# Replacements in an antibody Fv against Erwiniaceae excisionase

Target, excisionase from Erwiniaceae: MINLECVPISMYCRATGESIEVINKRVRTGIWQEGRHVLRIYGVRERWIDLAAVDEWARKSRPSKDFEPNWAALDDH

Starting Fv, with heavy and light chains each numbered sequentially: VH: EVQLQQSGPVLVKPGASVKISCKASGYTFTNYEMHWVRQSNGKSLEWIGRIDPEDGKTSYKHNFKDKASLTVDKSSSTAYMELHSLTSEDSAVYYCARQAFSYWGQGTTLTVSS VL: QAVVTQESALTTSPGETVTLTCRSSTGDVDILPYANWVQEKPDHLFTGLIAGAINRLPGVPARFSGSLIGDKAALTITGAQTEDEAIYFCALDIDDVDVFGGGTKLTVL

Co-folded model of the target and the binder:
């Protein structure tokens, strides 16, 4: 068993069930960063995913809870 | 060291078309989408659209679909926005901005005056 | 048509911590507001600060941080400086269209 810290994007999609289109949108919108979460390697056609960067992103992206307000009481106006 | 250098200010009559350039340097041009944004008097920002320089695919805000045409020239690392059928309401400062709005051009002032 | 809402103005003092917020009018609690934050300084000088709600961009001072708080994206300046006086915009991707907020004028006195 190979213990990889970075994997081809196709392997990442198979393992997670996420589509390439979802990943492309994350990169386009800045949620994932080119050169950090998604890597382009000279001479390699397929993009790679940095699993350590993705793990850090997932842990940091949790909304903080300051006792979550009741959303019905907040309104969206 | 990332730089987006835009073409200079433009003064045109209503009904004209103009083409604004945005020359990129300091990064791999095809790895990042390019956005176009305008700022009208009153400080609001309007997103116009984006282009993927790798394959030329574009997306536009609905009200700019017939107003703007985005293209790229990979060989010169330059993005272009052509604006059509200009009216005085199109007078604004127009910016190119790299993916996620990370780096911005200096802006191109467009004045449409009868 | 979605609207992105920001405070119109905030005032702080050097050394204080200030938080700016950014929220979509859609109110969909299952969609996190991954804001891109941009600073506008005088003479139309625009600089990206934060991408995807949390990613500080290269060269951005460490006092700037981004977070998600409830249904909002937040930009926090920890230990504000006088040069941080600027207009701060957020942008959200809503249905593959980027929408900017009206901007927050931050005054540092």

All structures here were computed rather than measured, so every effect on binding is a prediction.

## Heavy Q99M / light Y34R

In the starting design, the first baseline, heavy Q99 hydrogen-bonded to the backbone of target V27 and lay against R28, while light Y34 rested on target I31. The mutant's predicted affinity was far lower. It had no reliable bound pose. Methionine cannot reproduce the amide's hydrogen bonding, and arginine puts charge beside a hydrophobic residue, so either replacement could have been responsible.

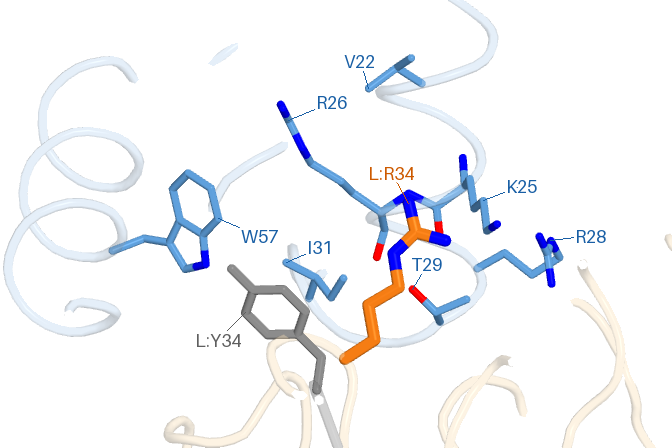
Light Y34R is overlaid on the baseline pose near target T29, I31 and W57, with the old side chain gray, the new one orange and target residues blue. Here and below, any dashes link polar atoms that lie close in one sampled model; some don't hold up in repeat predictions, and the text doesn't count them.

## Light L32F/D93N

Light L32 contacted target P63, and light D93 formed a salt bridge with target R28 while touching T29. This pair underperformed badly in silico, and its placement on the target was uncertain. Lost charge pairing and crowding by the larger ring were both plausible causes.

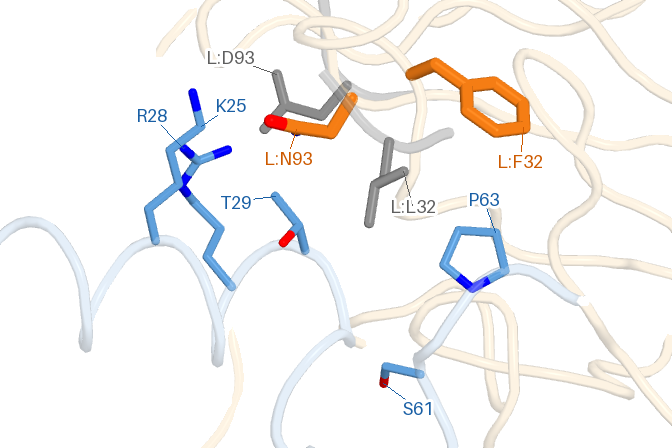
Light L32F/D93N is overlaid on the baseline pose near target R28, T29 and P63.

## Heavy R50K / light G52V

Heavy R50 lay against target R28 despite their like charges. Light G52 shared a backbone-to-backbone hydrogen bond with target G30. By the score, the mutant was far inferior. No dependable complex emerged. Lysine kept the positive charge, whereas a branched valine may have obstructed the close backbone approach, though the effects were not separated.

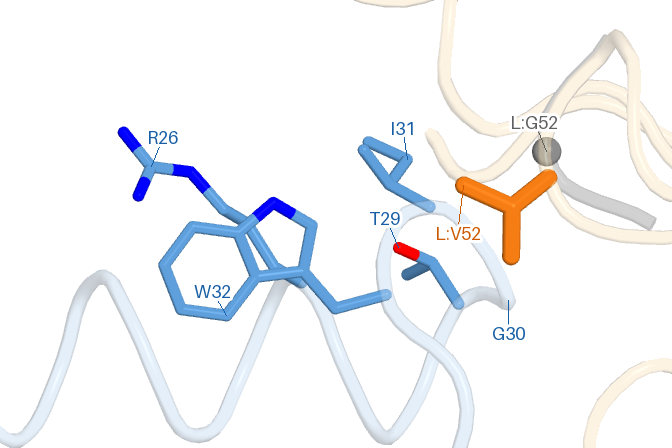
Light G52V is superimposed on the baseline pose beside target T29, G30 and I31.

## Heavy Y32R / light Y34F

Heavy Y32 leaned on target E34, and light Y34 on target I31. Replacing both was expected to hurt greatly. Arginine might in principle have paired with E34, but no trustworthy pose supported that. The cost could have come from losing the heavy-chain ring, the light-chain hydroxyl or both.

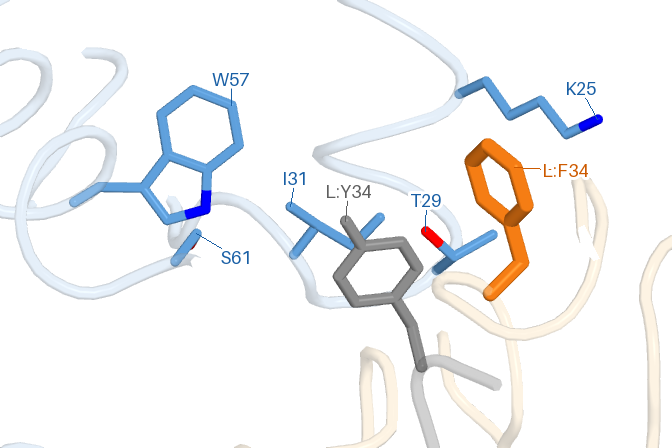
Light Y34F appears with target I31, W57 and S61.

## Heavy R50M / light N55G

Heavy R50 sat beside target R28, while light N55 hydrogen-bonded to the target backbone at G30 and I31 and touched Q33. Predicted affinity came out much lower, with the binding mode unresolved. Any relief of charge repulsion may have been outweighed by lost hydrogen bonds or a looser light CDR2 loop.

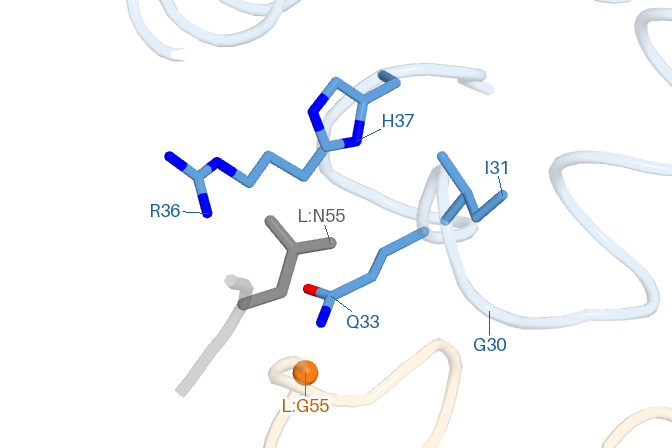
Light N55G is shown near target G30, I31 and Q33.

## Light A51Q/L57I

Light A51, a framework residue, rested against target G30, and light L57 only grazed target Q33. The mutant outperformed the starting design in silico and became the baseline.

Light Q51 hydrogen-bonded to the target G30 backbone and contacted G30 and Q33, while light I57 remained marginal. Elsewhere, light L32 reached target S61, and light Y34 gained contact with target W57 and a hydrogen bond to S61. Light N55 lost its bond to target G30. Glutamine's reach and polar tip offered the likelier explanation, but neither replacement was tested alone.

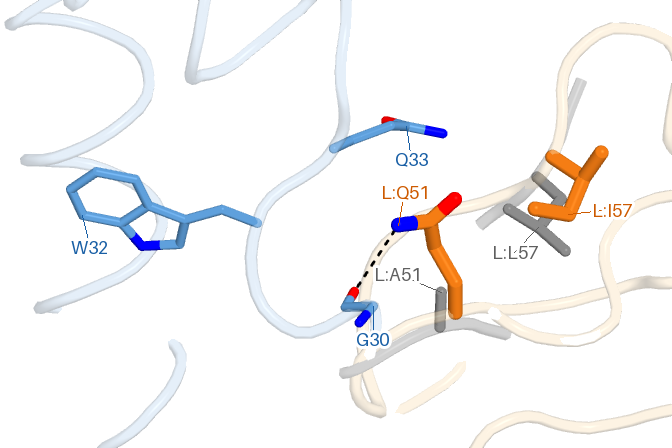
Light A51Q/L57I is drawn with target G30, W32 and Q33.

## Light N36R/P58T

Light N36 hydrogen-bonded to the backbone of target T29, and light P58 brushed target Q33. Predicted affinity was about unchanged, so the baseline stood.

The pose shifted, with light R36 lying against target T29 and light T58 making no lasting contact. Heavy E33 gained a salt bridge to target R28, and heavy Q99 settled against target V27. Heavy N31 traded its hydrogen bond to target R40 for contact with E34, while light L32 left target S61 and P63. Gains and losses may have cancelled.

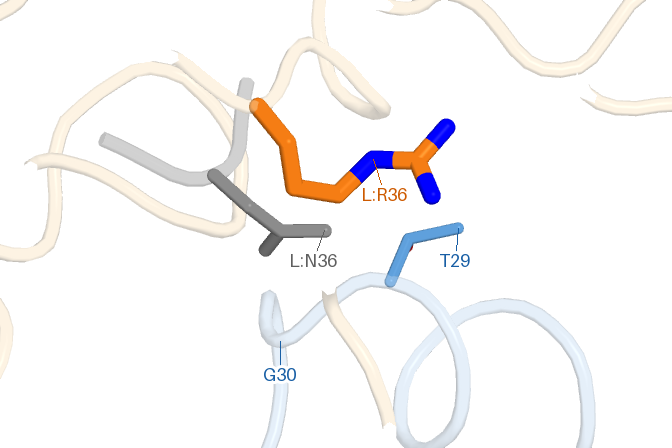
Light N36R is shown beside target T29 and G30.

## Light I54F

Light I54, in CDR2, sat against target W57 and K60. With phenylalanine, predicted affinity was higher, and the replacement joined the baseline.

Light F54 kept the same partners. Its broad ring probably fitted the tryptophan and the hydrocarbon stretch of the lysine better. The gain came despite lost hydrogen bonds from heavy N31 to target R40 and from light N55 to target I31, and lost contact between light L68 and target S61.

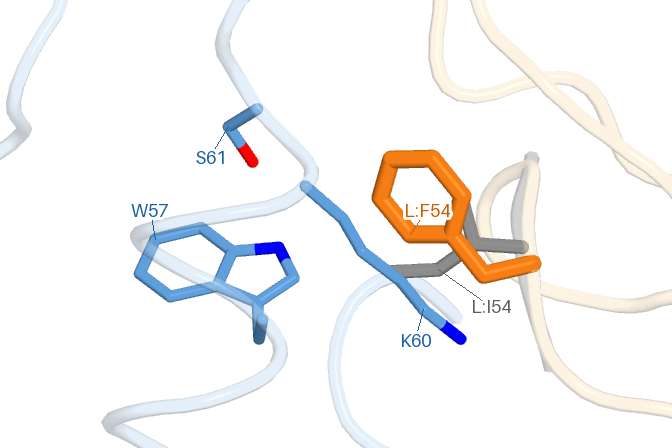
Light I54F appears with target W57, K60 and S61.

## Light D30T/D96N

Light D30 had no consistent target partner, whereas light D96 formed salt bridges with target K25 and R28. The mutant was roughly level by the score and was not kept. Light T30 stayed out of contact, and light N96 hydrogen-bonded to target K25. The negative charge at light 96 therefore seemed dispensable.

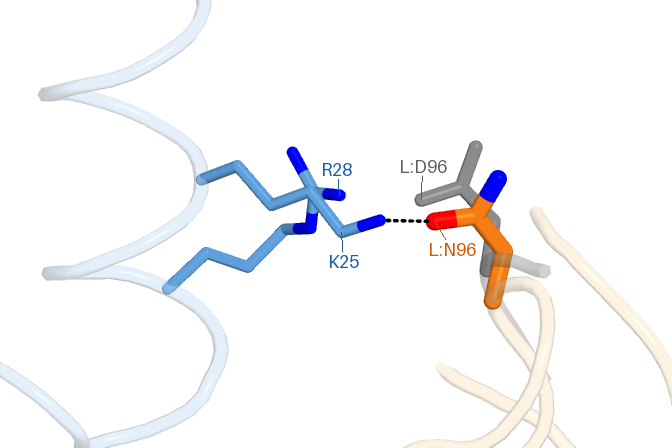
Light D96N is drawn near target K25 and R28.

## Light D96Q

Here glutamine replaced the light CDR3 aspartate that paired with target K25 and R28. The change was expected to hurt severely. Light Q96 only skimmed target R28. Because neutral asparagine had been tolerated, charge loss alone was an unlikely cause. The longer side chain may have been hard to accommodate.

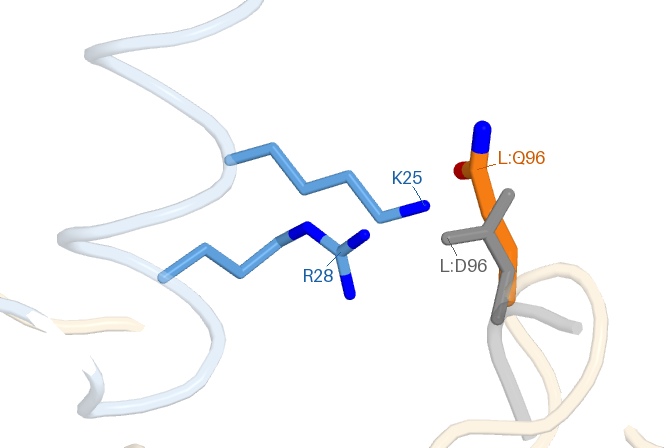
Light D96Q is shown with target K25 and R28.

## Light D96G

Glycine removed the light D96 side chain, and with it the means of pairing with target K25 and R28. In silico, the mutant performed about as well as the baseline, which was retained. Light G96 made no persistent target contact. The salt bridges apparently added little net benefit, perhaps because exposed charges are also well satisfied by water. Contacts alone did not explain why glutamine had fared so differently.

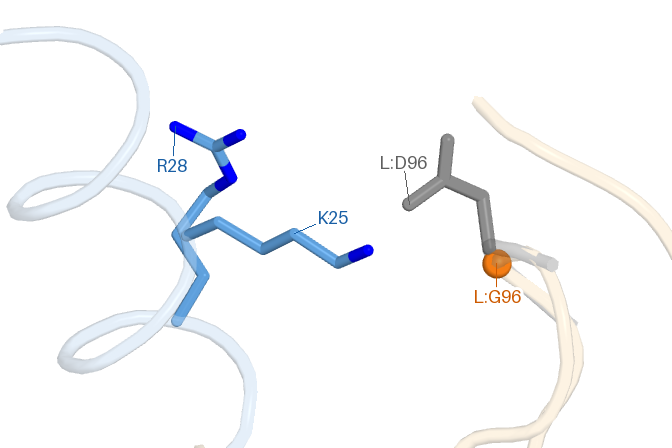
Light D96G appears beside target K25 and R28.

## Light Y34N

In the baseline, light Y34 lay against target I31, W57 and S61 and hydrogen-bonded to S61. The asparagine mutant was far inferior by the score. Light N34 touched only target I31, and light L32 lost target P63. The short amide probably could not span the patch covered by tyrosine's ring and hydroxyl.

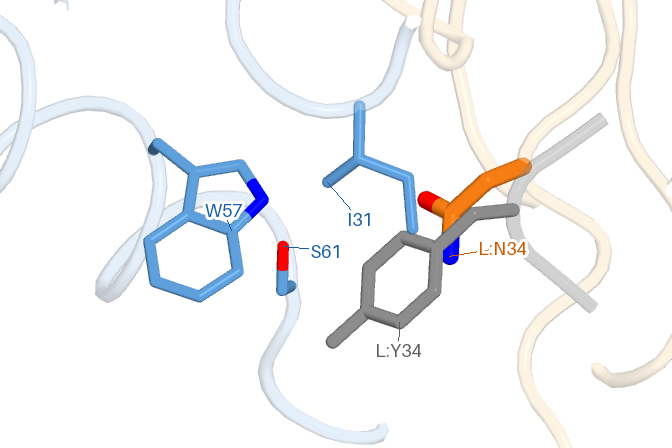
Light Y34N is drawn with target I31, W57 and S61.

## Light G52P

Proline replaced light G52, whose backbone hydrogen-bonded to that of target G30. Predicted affinity was much lower, and no credible pose was found. Proline lacks a backbone amide hydrogen, adds bulk and restricts loop shape, any of which could have disrupted this close approach.

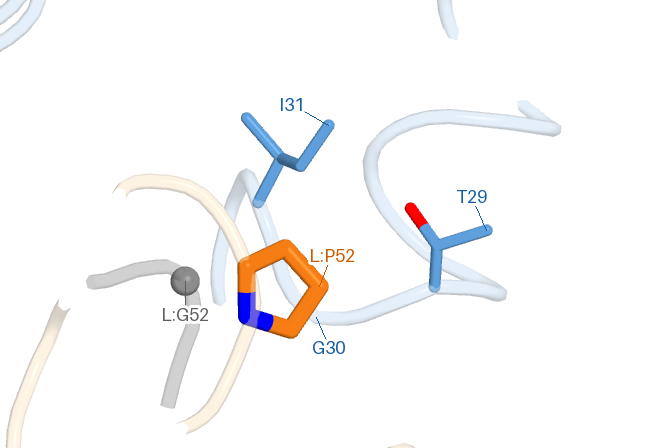
Light G52P is shown near target T29, G30 and I31.

## Heavy A100P / light D30T

Heavy A100 made glancing contact with target R28 and G30, while light D30 had no regular partner. The mutant strongly underperformed in silico.

Heavy P100 pressed against target G30, and light T30 remained unengaged. Light D93 regained a salt bridge to target R28 that the baseline had lost, but light L32 left target P63. Proline may have strained heavy CDR3. Light D30T had appeared in a neutral mutant, which supported that inference without proving it.

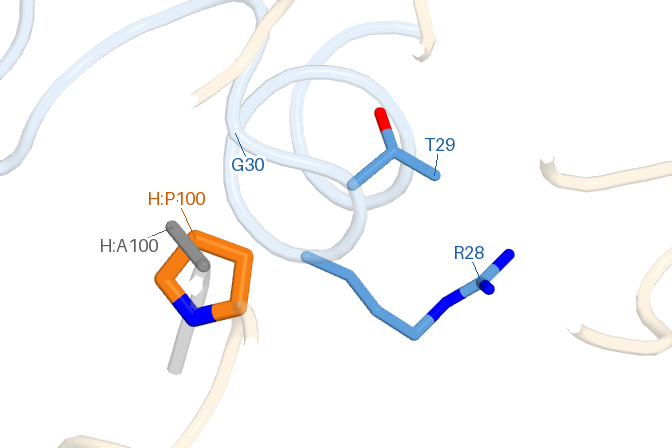
Heavy A100P appears with target R28, T29 and G30.

## Light Y34H/G52A

Light Y34 covered target I31, W57 and S61, and light G52 bonded to the target G30 backbone. Together these replacements were expected to hurt greatly, and the complex could not be placed reliably. Histidine's shorter reach or crowding by alanine's methyl group would each fit earlier results at these positions.

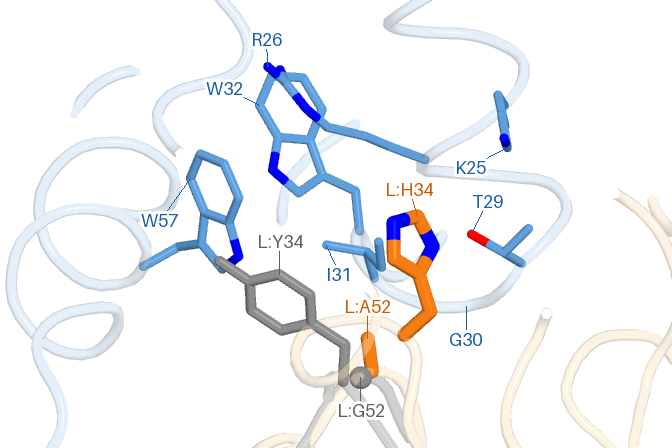
Light Y34H/G52A is overlaid on the baseline pose near target G30, I31 and W57.

## Light D93R

Light D93 rested against target T29 in the baseline. Reversing its charge gave far lower predicted affinity. No well-defined pose remained. A long, positive side chain near target K25 and R28 probably brought repulsion, crowding or both.

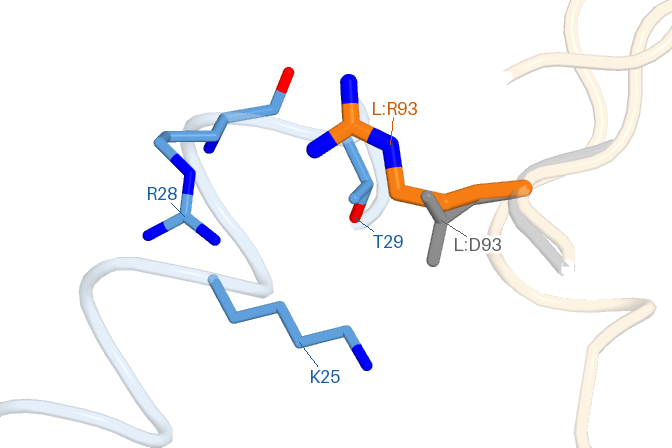
Light D93R is superimposed on the baseline pose near target K25, R28 and T29.

## The final design

The best design carried light A51Q/I54F/L57I. It far outperformed the starting Fv in silico, and its interface was predicted with confidence.

Final sequence: VH: EVQLQQSGPVLVKPGASVKISCKASGYTFTNYEMHWVRQSNGKSLEWIGRIDPEDGKTSYKHNFKDKASLTVDKSSSTAYMELHSLTSEDSAVYYCARQAFSYWGQGTTLTVSS VL: QAVVTQESALTTSPGETVTLTCRSSTGDVDILPYANWVQEKPDHLFTGLIQGAFNRIPGVPARFSGSLIGDKAALTITGAQTEDEAIYFCALDIDDVDVFGGGTKLTVL

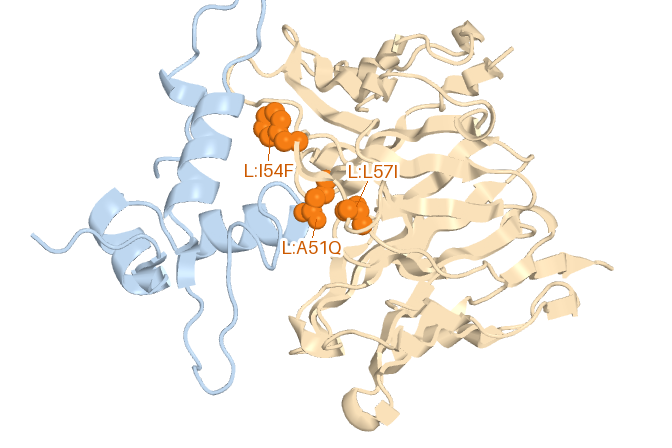
The final complex shows the target in pale blue and the binder in pale orange, with the light A51Q/I54F/L57I side chains as orange spheres.

## What this target wants from a binder

The predictions favored aromatic side chains around target W57. Light F54, against target W57 and K60, was the only improvement traced to a single replacement. Light Y34 spanned target I31, W57 and S61, and every mutant that changed it fared far worse, although only Y34N was tested alone.

They also favored hydrogen bonds to the target backbone: heavy Q99 to V27, light N36 to T29, and light Q51 and G52 to G30. Glutamine appeared to suit light 51, where it also bonded to target Q33, though it arrived together with light L57I. Light 52 was best left as glycine, since mutants containing proline, valine or alanine there all did poorly, the latter two alongside other replacements. Light L32 and L68 supplied hydrophobic contact with target P63.

Near target K25 and R28, visible salt bridges were a weak guide to predicted affinity. Light 96 tolerated asparagine or glycine in place of aspartate, but not glutamine, while light 93 strongly favored aspartate over arginine. The predictions argued against a long positive side chain at light 93, added bulk at light 52, a short side chain at light 34 and, less certainly, proline at heavy 100.